# A nanobody against a Synechococcus sulfotransferase

The target was a sulfotransferase family protein from Synechococcus sp. PROS-U-1, possibly a single domain of it.

Target sequence: MVYPDGSRIGRRGRSNAKNDPHFNTPAFIKHHATLKKIKDLIGADAFHAATKISSIRNPYDRCVSAFHFKGKKDLAECLRLKEEGGLAELKQQFAEFLSEDNYDGKGHFCFRSEMVIDEFIRMEDFANDLFMVLDALKVPVDVSTHIISSVPEFKKTDRSSSSLQLCDYYSAPTLELVNRRFADWFVWGNYKRCQSVNDLA

The starting binder was a 117-residue nanobody, numbered here straight along its chain.

Starting sequence: QVQLQESGGGLVQAGGSLRLSCAASGSTIEDYYIGWYRQAPGKQRELVAVIRDERSYNADSVKGRFTISRDNAKNTVYLQMDSLRPEDTAVYYCNARRRKRGRERYWGQGTQVTVSS

Computed backbone of the complex, before any changes:
């Protein structure tokens, strides 16, 4: 089983479900591991036999999150830029980040250039999607409930919900870039692909 | 394919009870995961409960107060809401998703629940 965000098991990423006596799966891989790394850790036979489950997120939200975390762009500074009428500068900084960052997530979803994830869990509807996946795997109800309840922080990772909107970061060129780079994500996660920046509002 | 119609919403005093109904047509509910979601003004839509056959899950915020159930003969899913609180005030939506690998989600129009203190 591959946990949300492509990690199966990690020293820092242990969930309460991994330590629950009802959930007896060994879990000793690093956080953010690619599928190749997971195969190397558990062996080819186990990897190919395993049902592969991964989280997925709206590409527009994911790129903004990466701008702040990977790009180390301070949220309070971006809010100040907006308040001072500096959205053009914010959009330019976001465009520069996207031009330098070539991440497309395929190392987490694809093996030898083929998408191999059996079930996606959308971050935006995490509990329902996880319930369906655990039910399909015939995990007992009490274990499923415990697992779902032990991961509430996924709902708190949306950092664009308060005063900065997605449209504040995007311009026509960056929208086009994300639409091309993450084209497969819109299909895999059943996300709406926006035609204009105004659709992001 | 499946069409969903919610009913049973209304105004109720805190501590009171309501039962919401989600009547399905066009397909049997046995082919779907049926869920209840709610959306309060200014908030994101959130899962309240979901059911498939005899298996169900309730969100922590409503555990012990709300019960999801189904009646296959009437092709209907219910949400029994007890010990209602003002923070339960929201539009409640019924949702269906196929048991087999369908990615489409079907939504009802919603029913308003208002809990006064």
């Amino acid at each position: 089983m591959v946990y949300p965000d492509g990690s199966r098991i990690g020293r820092r990423g242990r969930s309460n479900a991994k330590n629950d006596p009802h959930f007896n799966t060994p879990a000793f891989i690093k956080h953010h591991a690619t599928l190749k790394k997971i195969k190397d850790l558990i062996g080819a036979d186990a990897f190919h036999a395993a049902t592969k489950i991964s989280s997925i997120r709206n590409p527009y939200d994911r790129c903004v999150s990466a701008f702040h975390f990977k790009g180390k762009k301070d949220l309070a500074e971006c809010l100040r830029l907006k308040e001072e009428g500096g959205l053009a500068e914010l959009k330019q900084q976001f465009a520069e980040f996207l031009s330098e960052d070539n991440y497309d997530g395929k190392g987490h979803f694809c093996f030898r250039s083929e998408m191999v994830i059996d079930e996606f869990i959308r971050m935006e509807d995490f509990a329902n999607d996880l319930f369906m996946v655990l039910d399909a795997l015939k995990v007992p109800v009490d274990v499923s409930t415990h697992i779902i309840s032990s991961v509430p922080e996924f709902k708190k990772t949306d950092r664009s919900s308060s005063s900065l909107q997605l449209c504040d970061y995007y311009s026509a060129p960056t929208l086009e870039l994300v639409n091309r780079r993450f084209a497969d994500w819109f299909v895999w996660g059943n996300y709406k692909r926006c035609q204009s920046v105004n659709d992001l509002a | 394919q499946v069409q969903l119609q919610e009913s049973g919403g209304g105004l109720v005093q805190a501590g009171g009870s309501l039962r919401l109904s989600c009547a399905a047509s066009g397909s049997t509910i046995e082919d779907y995961y049926i869920g209840w979601y709610r959306q309060a003004p200014g908030k994101q839509r959130e899962l309240v409960a979901v059911i498939r056959d005899e298996r169900s899950y309730n969100a922590d915020s409503v555990k012990g107060r709300f019960t999801i159930s189904r009646d296959n003969a009437k092709n209907t899913v219910y949400l029994q809401m007890d010990s209602l609180r003002p923070e339960d005030t929201a539009v409640y939506y019924c949702n269906a998703r196929r048991r087999k690998r369908g990615r489409e989600r079907y939504w009802g129009q919603g029913t308003q629940v208002t809990v006064s203190s």

The site on the target centred on a helix bearing Phe131, Met132 and Asp135. On one side lay a largely nonpolar patch around Val141 and Ile148. On the other lay Asp125, Asp129, a strand carrying Glu119, Phe120 and Arg122, and the stretch from Val187 to Asn190.

Nothing was assayed: every structure and every effect on binding came from a model. At each step, a script made several edits to the incumbent, the best design so far.

## The central helix and its acidic neighbours

The first step combined Y33V, V50W, R97L and R103T. For binding to the target, the set was predicted to be very harmful. In the starting design, the binder's Tyr33 in CDR1 lay against the target's Phe131 and Met132 and hydrogen-bonded to Asp135. Val50 in CDR2 touched Phe131, while in CDR3 Arg97 paired with Asp129 and Arg103 met Asn190. The variant had no reliable pose, so its new contacts were unknown, though valine could not have supplied the tyrosine's hydrogen bond.

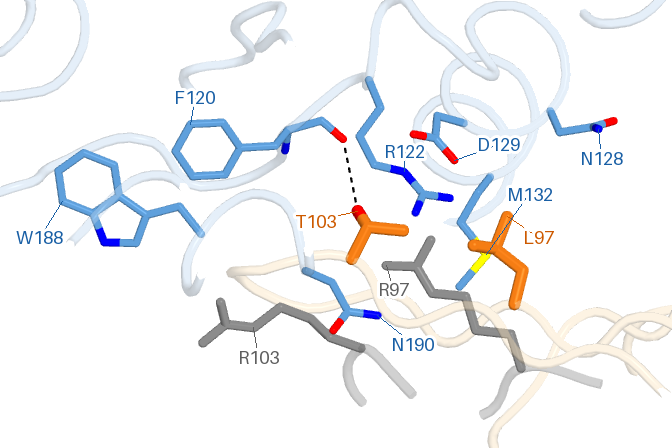
R103T and R97L near the target's Asp129, Met132 and Asn190, with old side chains gray, new ones orange and target residues blue. Dashes in these pictures mark polar contacts in a single prediction; a bond that most other predictions lack is treated as absent in the text.

Next came Y33K, R52N, R103Y and R105Q, a mutant classed as strongly affinity-reducing in the prediction. The binder's Arg52 had formed a salt bridge with the target's Asp135, and Arg105 had bridged Asp125 and Asp129. Neutral amides cannot form such ion pairs, and lysine lacks Tyr33's flat ring. The model could not place this variant with confidence, and no single edit could be blamed.

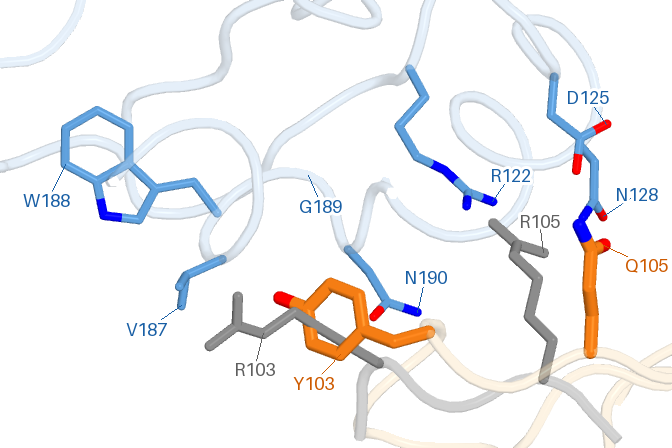
R103Y and R105Q beside the target's Arg122, Asp125 and Asn190.

If V50W, R52N, R97G and E104H were made, binding would probably be badly compromised. The binder's Glu104 had only grazed the target's Asn190, but the other edits removed salt bridges to Asp135 and Asp129 and put a large ring where a small valine had met Phe131. Crowding was plausible, although there was no dependable pose to show it.

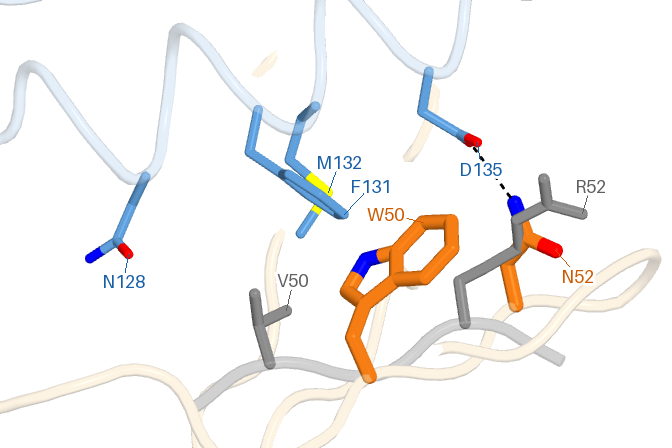
V50W and R52N facing the target's Phe131 and Asp135.

With Y33L, I34V, R97N and R105K, predicted affinity fell sharply. The binder's Ile34 had made no lasting contact, and lysine preserved the charge at 105. Asparagine gave up the charge at 97, and leucine offered the target's Asp135 no hydroxyl. The position of this variant was too uncertain to show which change mattered.

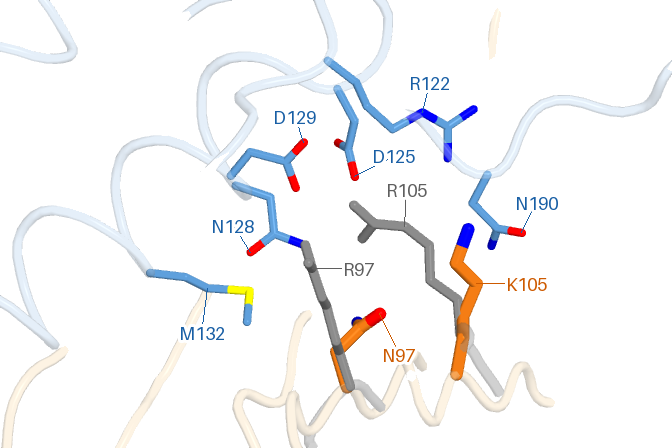
R105K and R97N near the target's Asp125, Asp129 and Met132, overlaid on the incumbent's pose.

## CDR2 and the surface around Phe131

Y33V, R55F and R97W were together predicted to do serious harm to binding. The binder's Arg55 had rested on the target's Val141, paired with Asp135 and hydrogen-bonded to the backbone of Val139. Phenylalanine could imitate only the nonpolar part of that job. The polar groups at 33 and 97 changed too, and no credible complex emerged.

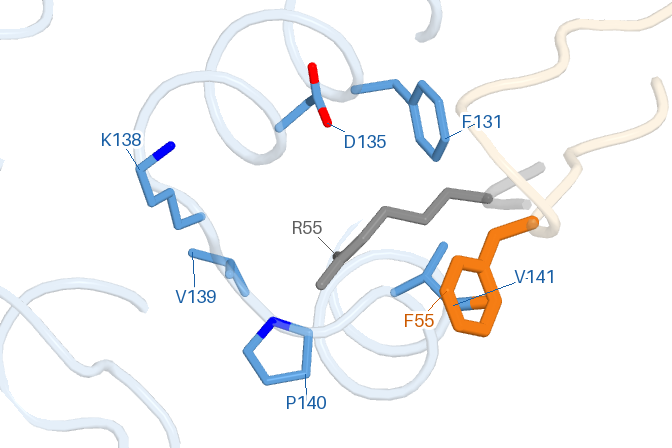
R55F beside the target's Asp135, Val139 and Val141.

The mutant carrying Y33R, V50T, Y57M and R105E was computed to be strongly affinity-reducing. The binder's Tyr57 had covered the target's Phe131, Thr145 and Ile148, so this step altered Phe131's partners at 33, 50 and 57 at once. It also put a negative charge at 105, which had faced Asp125 and Asp129. Poorer packing and repulsion were both possible, but the pose was unresolved.

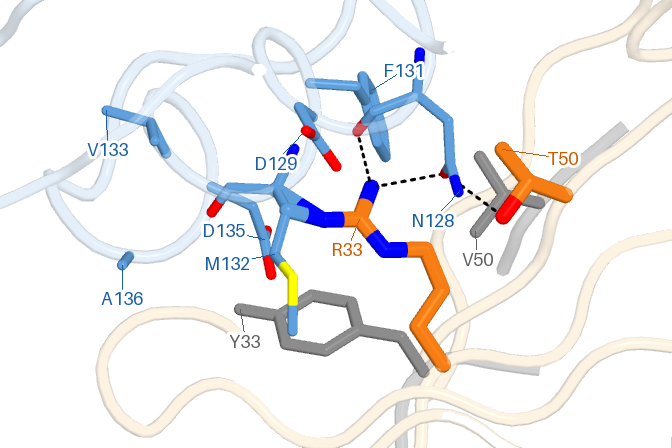
Y33R and V50T against the target's Phe131, Met132 and Asp135.

Making R52L, R98W and R105L would probably weaken binding severely. The binder's Arg98 had merely brushed the target's Met132, whereas Arg52 and Arg105 had paired with aspartates. Swapping all of them for hydrophobic residues may have left that acidic surface short of polar partners. Again the model found no convincing placement.

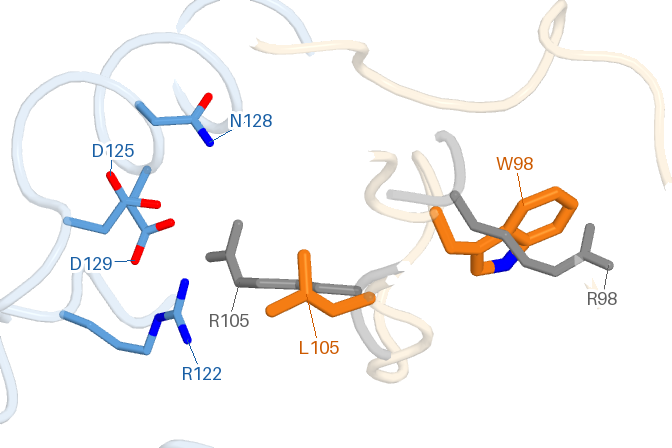
R105L and R98W near the target's Arg122, Asp125 and Asp129.

With R55N, Y57K and R101H, expected affinity dropped steeply. The binder's Arg101 had no steady partner, which pointed suspicion at the CDR2 edits. Asparagine lacked Arg55's charge and reach toward the target's Asp135, and lysine put a charge where a ring had covered Phe131 and Ile148. Without a trustworthy pose, this remained an inference.

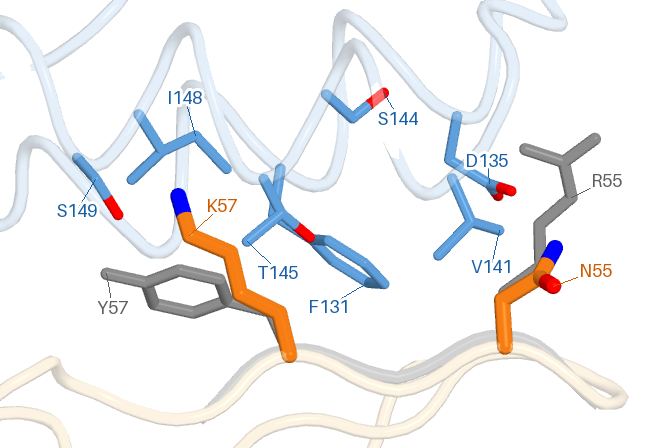
R55N and Y57K near the target's Phe131, Asp135 and Ile148, overlaid on the incumbent's pose.

For binding, the combination of Y33F, Y57F, R98S and R103W was modelled as highly damaging. Both tyrosines kept their rings but lost their hydroxyls, including the one through which Tyr33 could bond to the target's Asp135. That loss may have counted, but so may the bulky tryptophan at the position facing Asn190. No firm pose was available to decide.

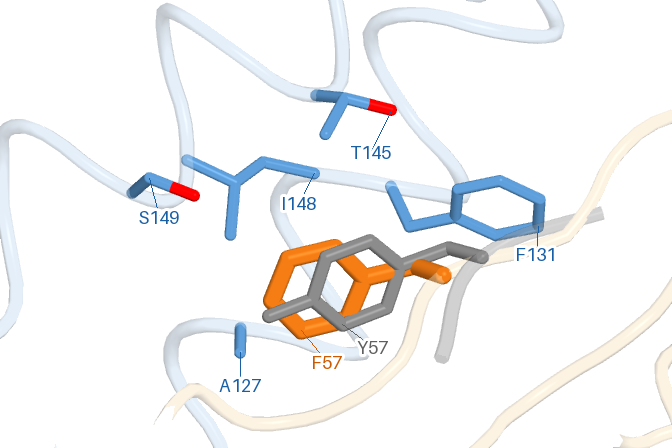
Y57F beside the target's Phe131, Thr145 and Ile148.

Y33H, R52P and R55W fell into the strongly affinity-reducing class, according to the model. Each of these binder positions had made a polar contact with the target's Asp135. The edits removed the nearby arginine charges, and proline may also have strained CDR2. The resulting arrangement could not be predicted reliably.

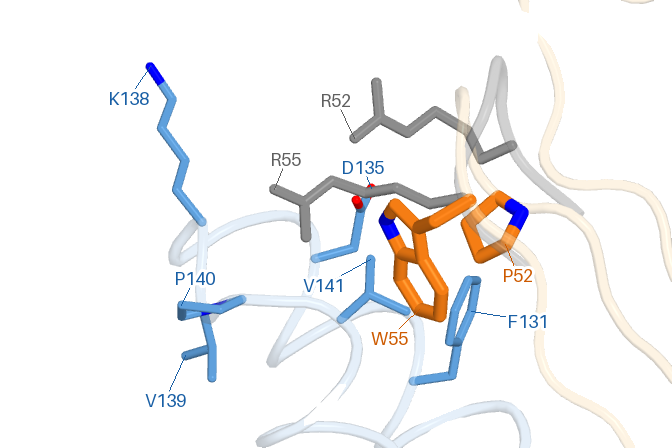
R55W and R52P near the target's Asp135 and Val141, overlaid on the incumbent's pose.

## From Arg122 across to Asp135

If T28S, R97N and R105Y were made, binding would probably improve, and this design became the incumbent. Position 28 stayed clear of the target. The binder's Asn97 kept the packing on Met132 but gave up the salt bridge to Asp129. Arg105 had bridged the target's aspartates while sitting close to the like charge of Arg122; Tyr105 instead packed against Arg122 and hydrogen-bonded to it.

Elsewhere, the binder's Arg99 gained a salt bridge to Glu119 and contact with Met132, while Arg103 came close to Arg122. The Arg52–Asp135 salt bridge and the hydrogen bond from framework Tyr37 to Asn128 were lost. Turning a repulsion into a hydrogen bond may have helped, though no edit was isolated. R97N had also been in an earlier losing set, so it could be accommodated in the right company.

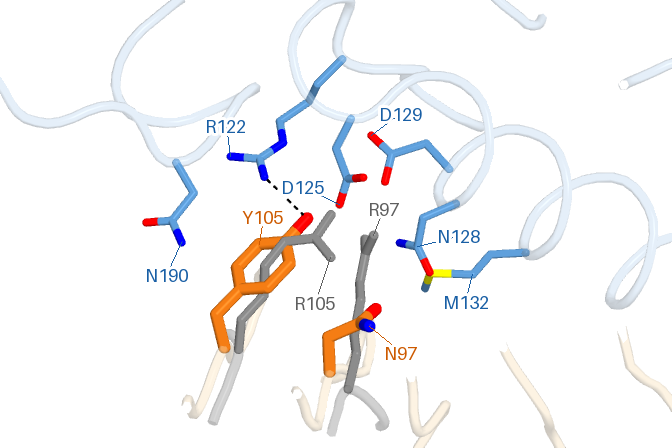
R105Y and R97N among the target's Arg122, Asp125, Asp129 and Met132.

With R52H, R55H and K100G, predicted affinity stayed about where it was, and the incumbent was kept. The binder's Arg52 had by now been only brushing the target's Asp135, and His52 hydrogen-bonded to it. His55 also bonded to Asp135 and still touched Val141, but lost the salt bridge and the bond to Val139. Gly100 just grazed Glu119. The gains and losses may have cancelled, suggesting that Asp135 could accept hydrogen bonds in place of an ion pair.

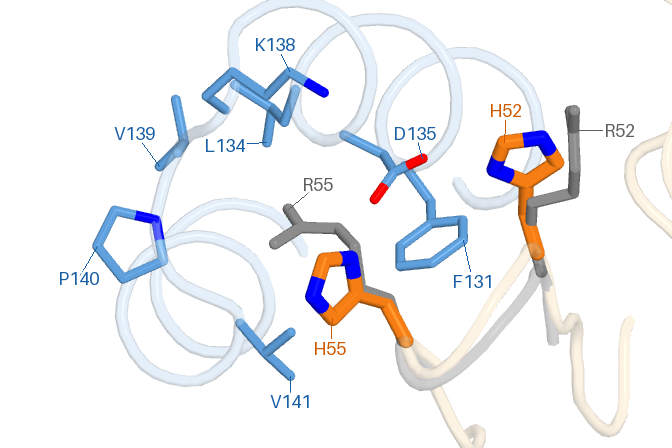
R55H and R52H around the target's Asp135, Val139 and Val141.

Y33F, R52L, S56D and Y105N were predicted to be very harmful to binding. The binder's Arg52 and Ser56 had made only glancing contacts, but aspartate at 56 brought a charge near the target's nonpolar Phe131 and Val141. Asn105 removed the ring that had lain on Arg122, and Phe33 again lacked the hydroxyl for Asp135. No well-defined pose remained to separate these effects.

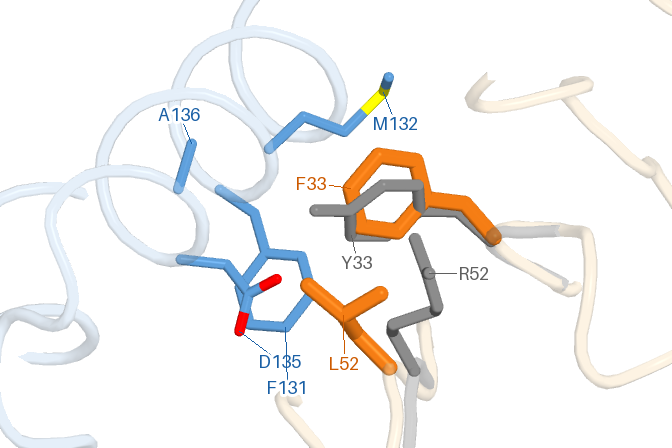
Y33F and R52L by the target's Phe131, Met132 and Asp135, overlaid on the incumbent's pose.

## CDR2, CDR3 and the edges of the site

The mutant with R52S, Y57R, R99G and R103Y was classed by the model as strongly affinity-reducing. The binder's Ser52 gained contact with the target's Phe131 and a hydrogen bond to Asp135, but Arg57 kept only Phe131 and Ile148, losing Thr145. Gly99 gave up the salt bridge to Glu119. Arg103 had reached Phe120, Arg122, Asp129 and Asn190, whereas Tyr103 scarcely met Asn190.

The binder's Asp60 also lost its bond to Ser149, and Glu54 paired with Lys138 at the cost of approaching Asp135. Tyr37 regained its bond to Asn128, but the weakened hold at both edges of the site probably outweighed such gains.

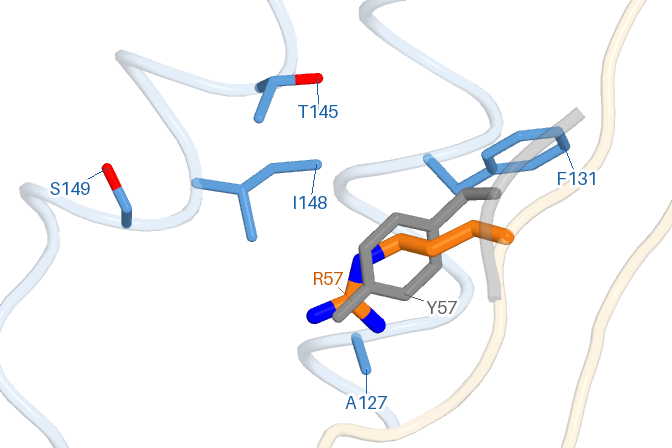
Y57R against the target's Phe131, Thr145 and Ile148.

Making R55K, K100G, R103I and Y105S would probably strengthen binding, and these edits were carried forward. The binder's Lys55 kept the target's Asp135 and Val141, trading the bond to Val139 for packing on Phe131. Gly100 made no steady contact. Ile103 gave up the salt bridge to Asp129 but removed a positive charge beside Arg122, packed on Phe120 and Arg122, and formed a main-chain hydrogen bond with Trp188.

Ser105 kept the hydrogen bond to Arg122 and took up contact with Asn190, including a bond from its own backbone. Asn97 now bonded to Arg122 too, and Arg99 leaned on Glu119 while exchanging its packing on Met132 for a bond to that residue's backbone. A likely reading was that Arg122 suited uncharged neighbours, though the credit belonged to the whole set.

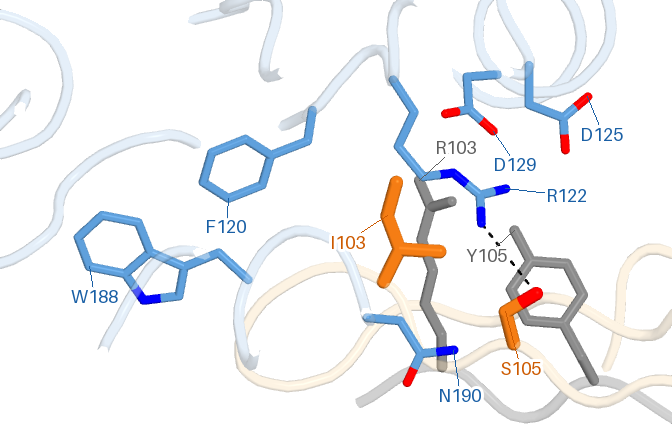
R103I and Y105S beside the target's Phe120, Arg122, Trp188 and Asn190.

## What the target wanted

That last design was the best overall, predicted to bind far better than the start and with a confidently modelled interface. It carried T28S, R55K, R97N, K100G, R103I and R105S.

Final sequence: QVQLQESGGGLVQAGGSLRLSCAASGSSIEDYYIGWYRQAPGKQRELVAVIRDEKSYNADSVKGRFTISRDNAKNTVYLQMDSLRPEDTAVYYCNANRRGRGIESYWGQGTQVTVSS

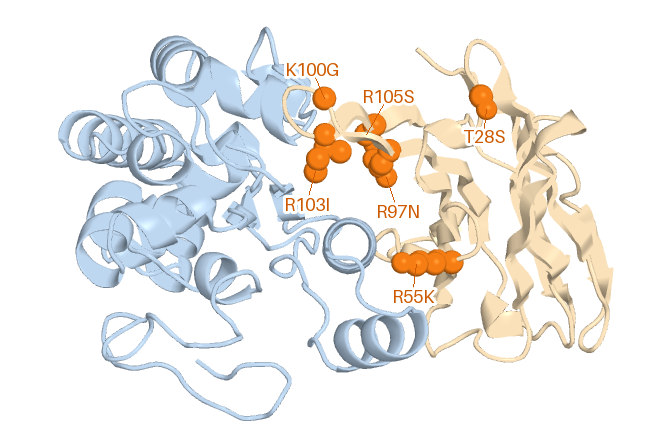
The final complex, with the target pale blue, the binder pale orange and side chains that differ from the start as orange spheres.

The predictions favored a nonpolar cover for the target's Phe131, built from the binder's Tyr33, Val50 and Tyr57. Every set that changed one of these fared far worse, although none was changed alone. For Asp135, they favored Tyr33's hydroxyl and a donor at 55 that also reached Val141, lysine in the best design. Framework Tyr37, Leu47 and Asp60 supported this core at Asp125, Ala127 and Asn128, and Ser149, respectively.

In CDR3, the predictions favored uncharged partners for the target's Arg122: polar Asn97 and Ser105 for hydrogen bonds, and nonpolar Ile103 against Phe120. Arg99 supplied a positive charge for Glu119, and Arg101 rested on Val187, while the original salt bridges to Asp125 and Asp129 proved dispensable. The things to avoid were disturbing the cover on Phe131, stripping Asp135 of its donors and crowding Arg122 with positive charge.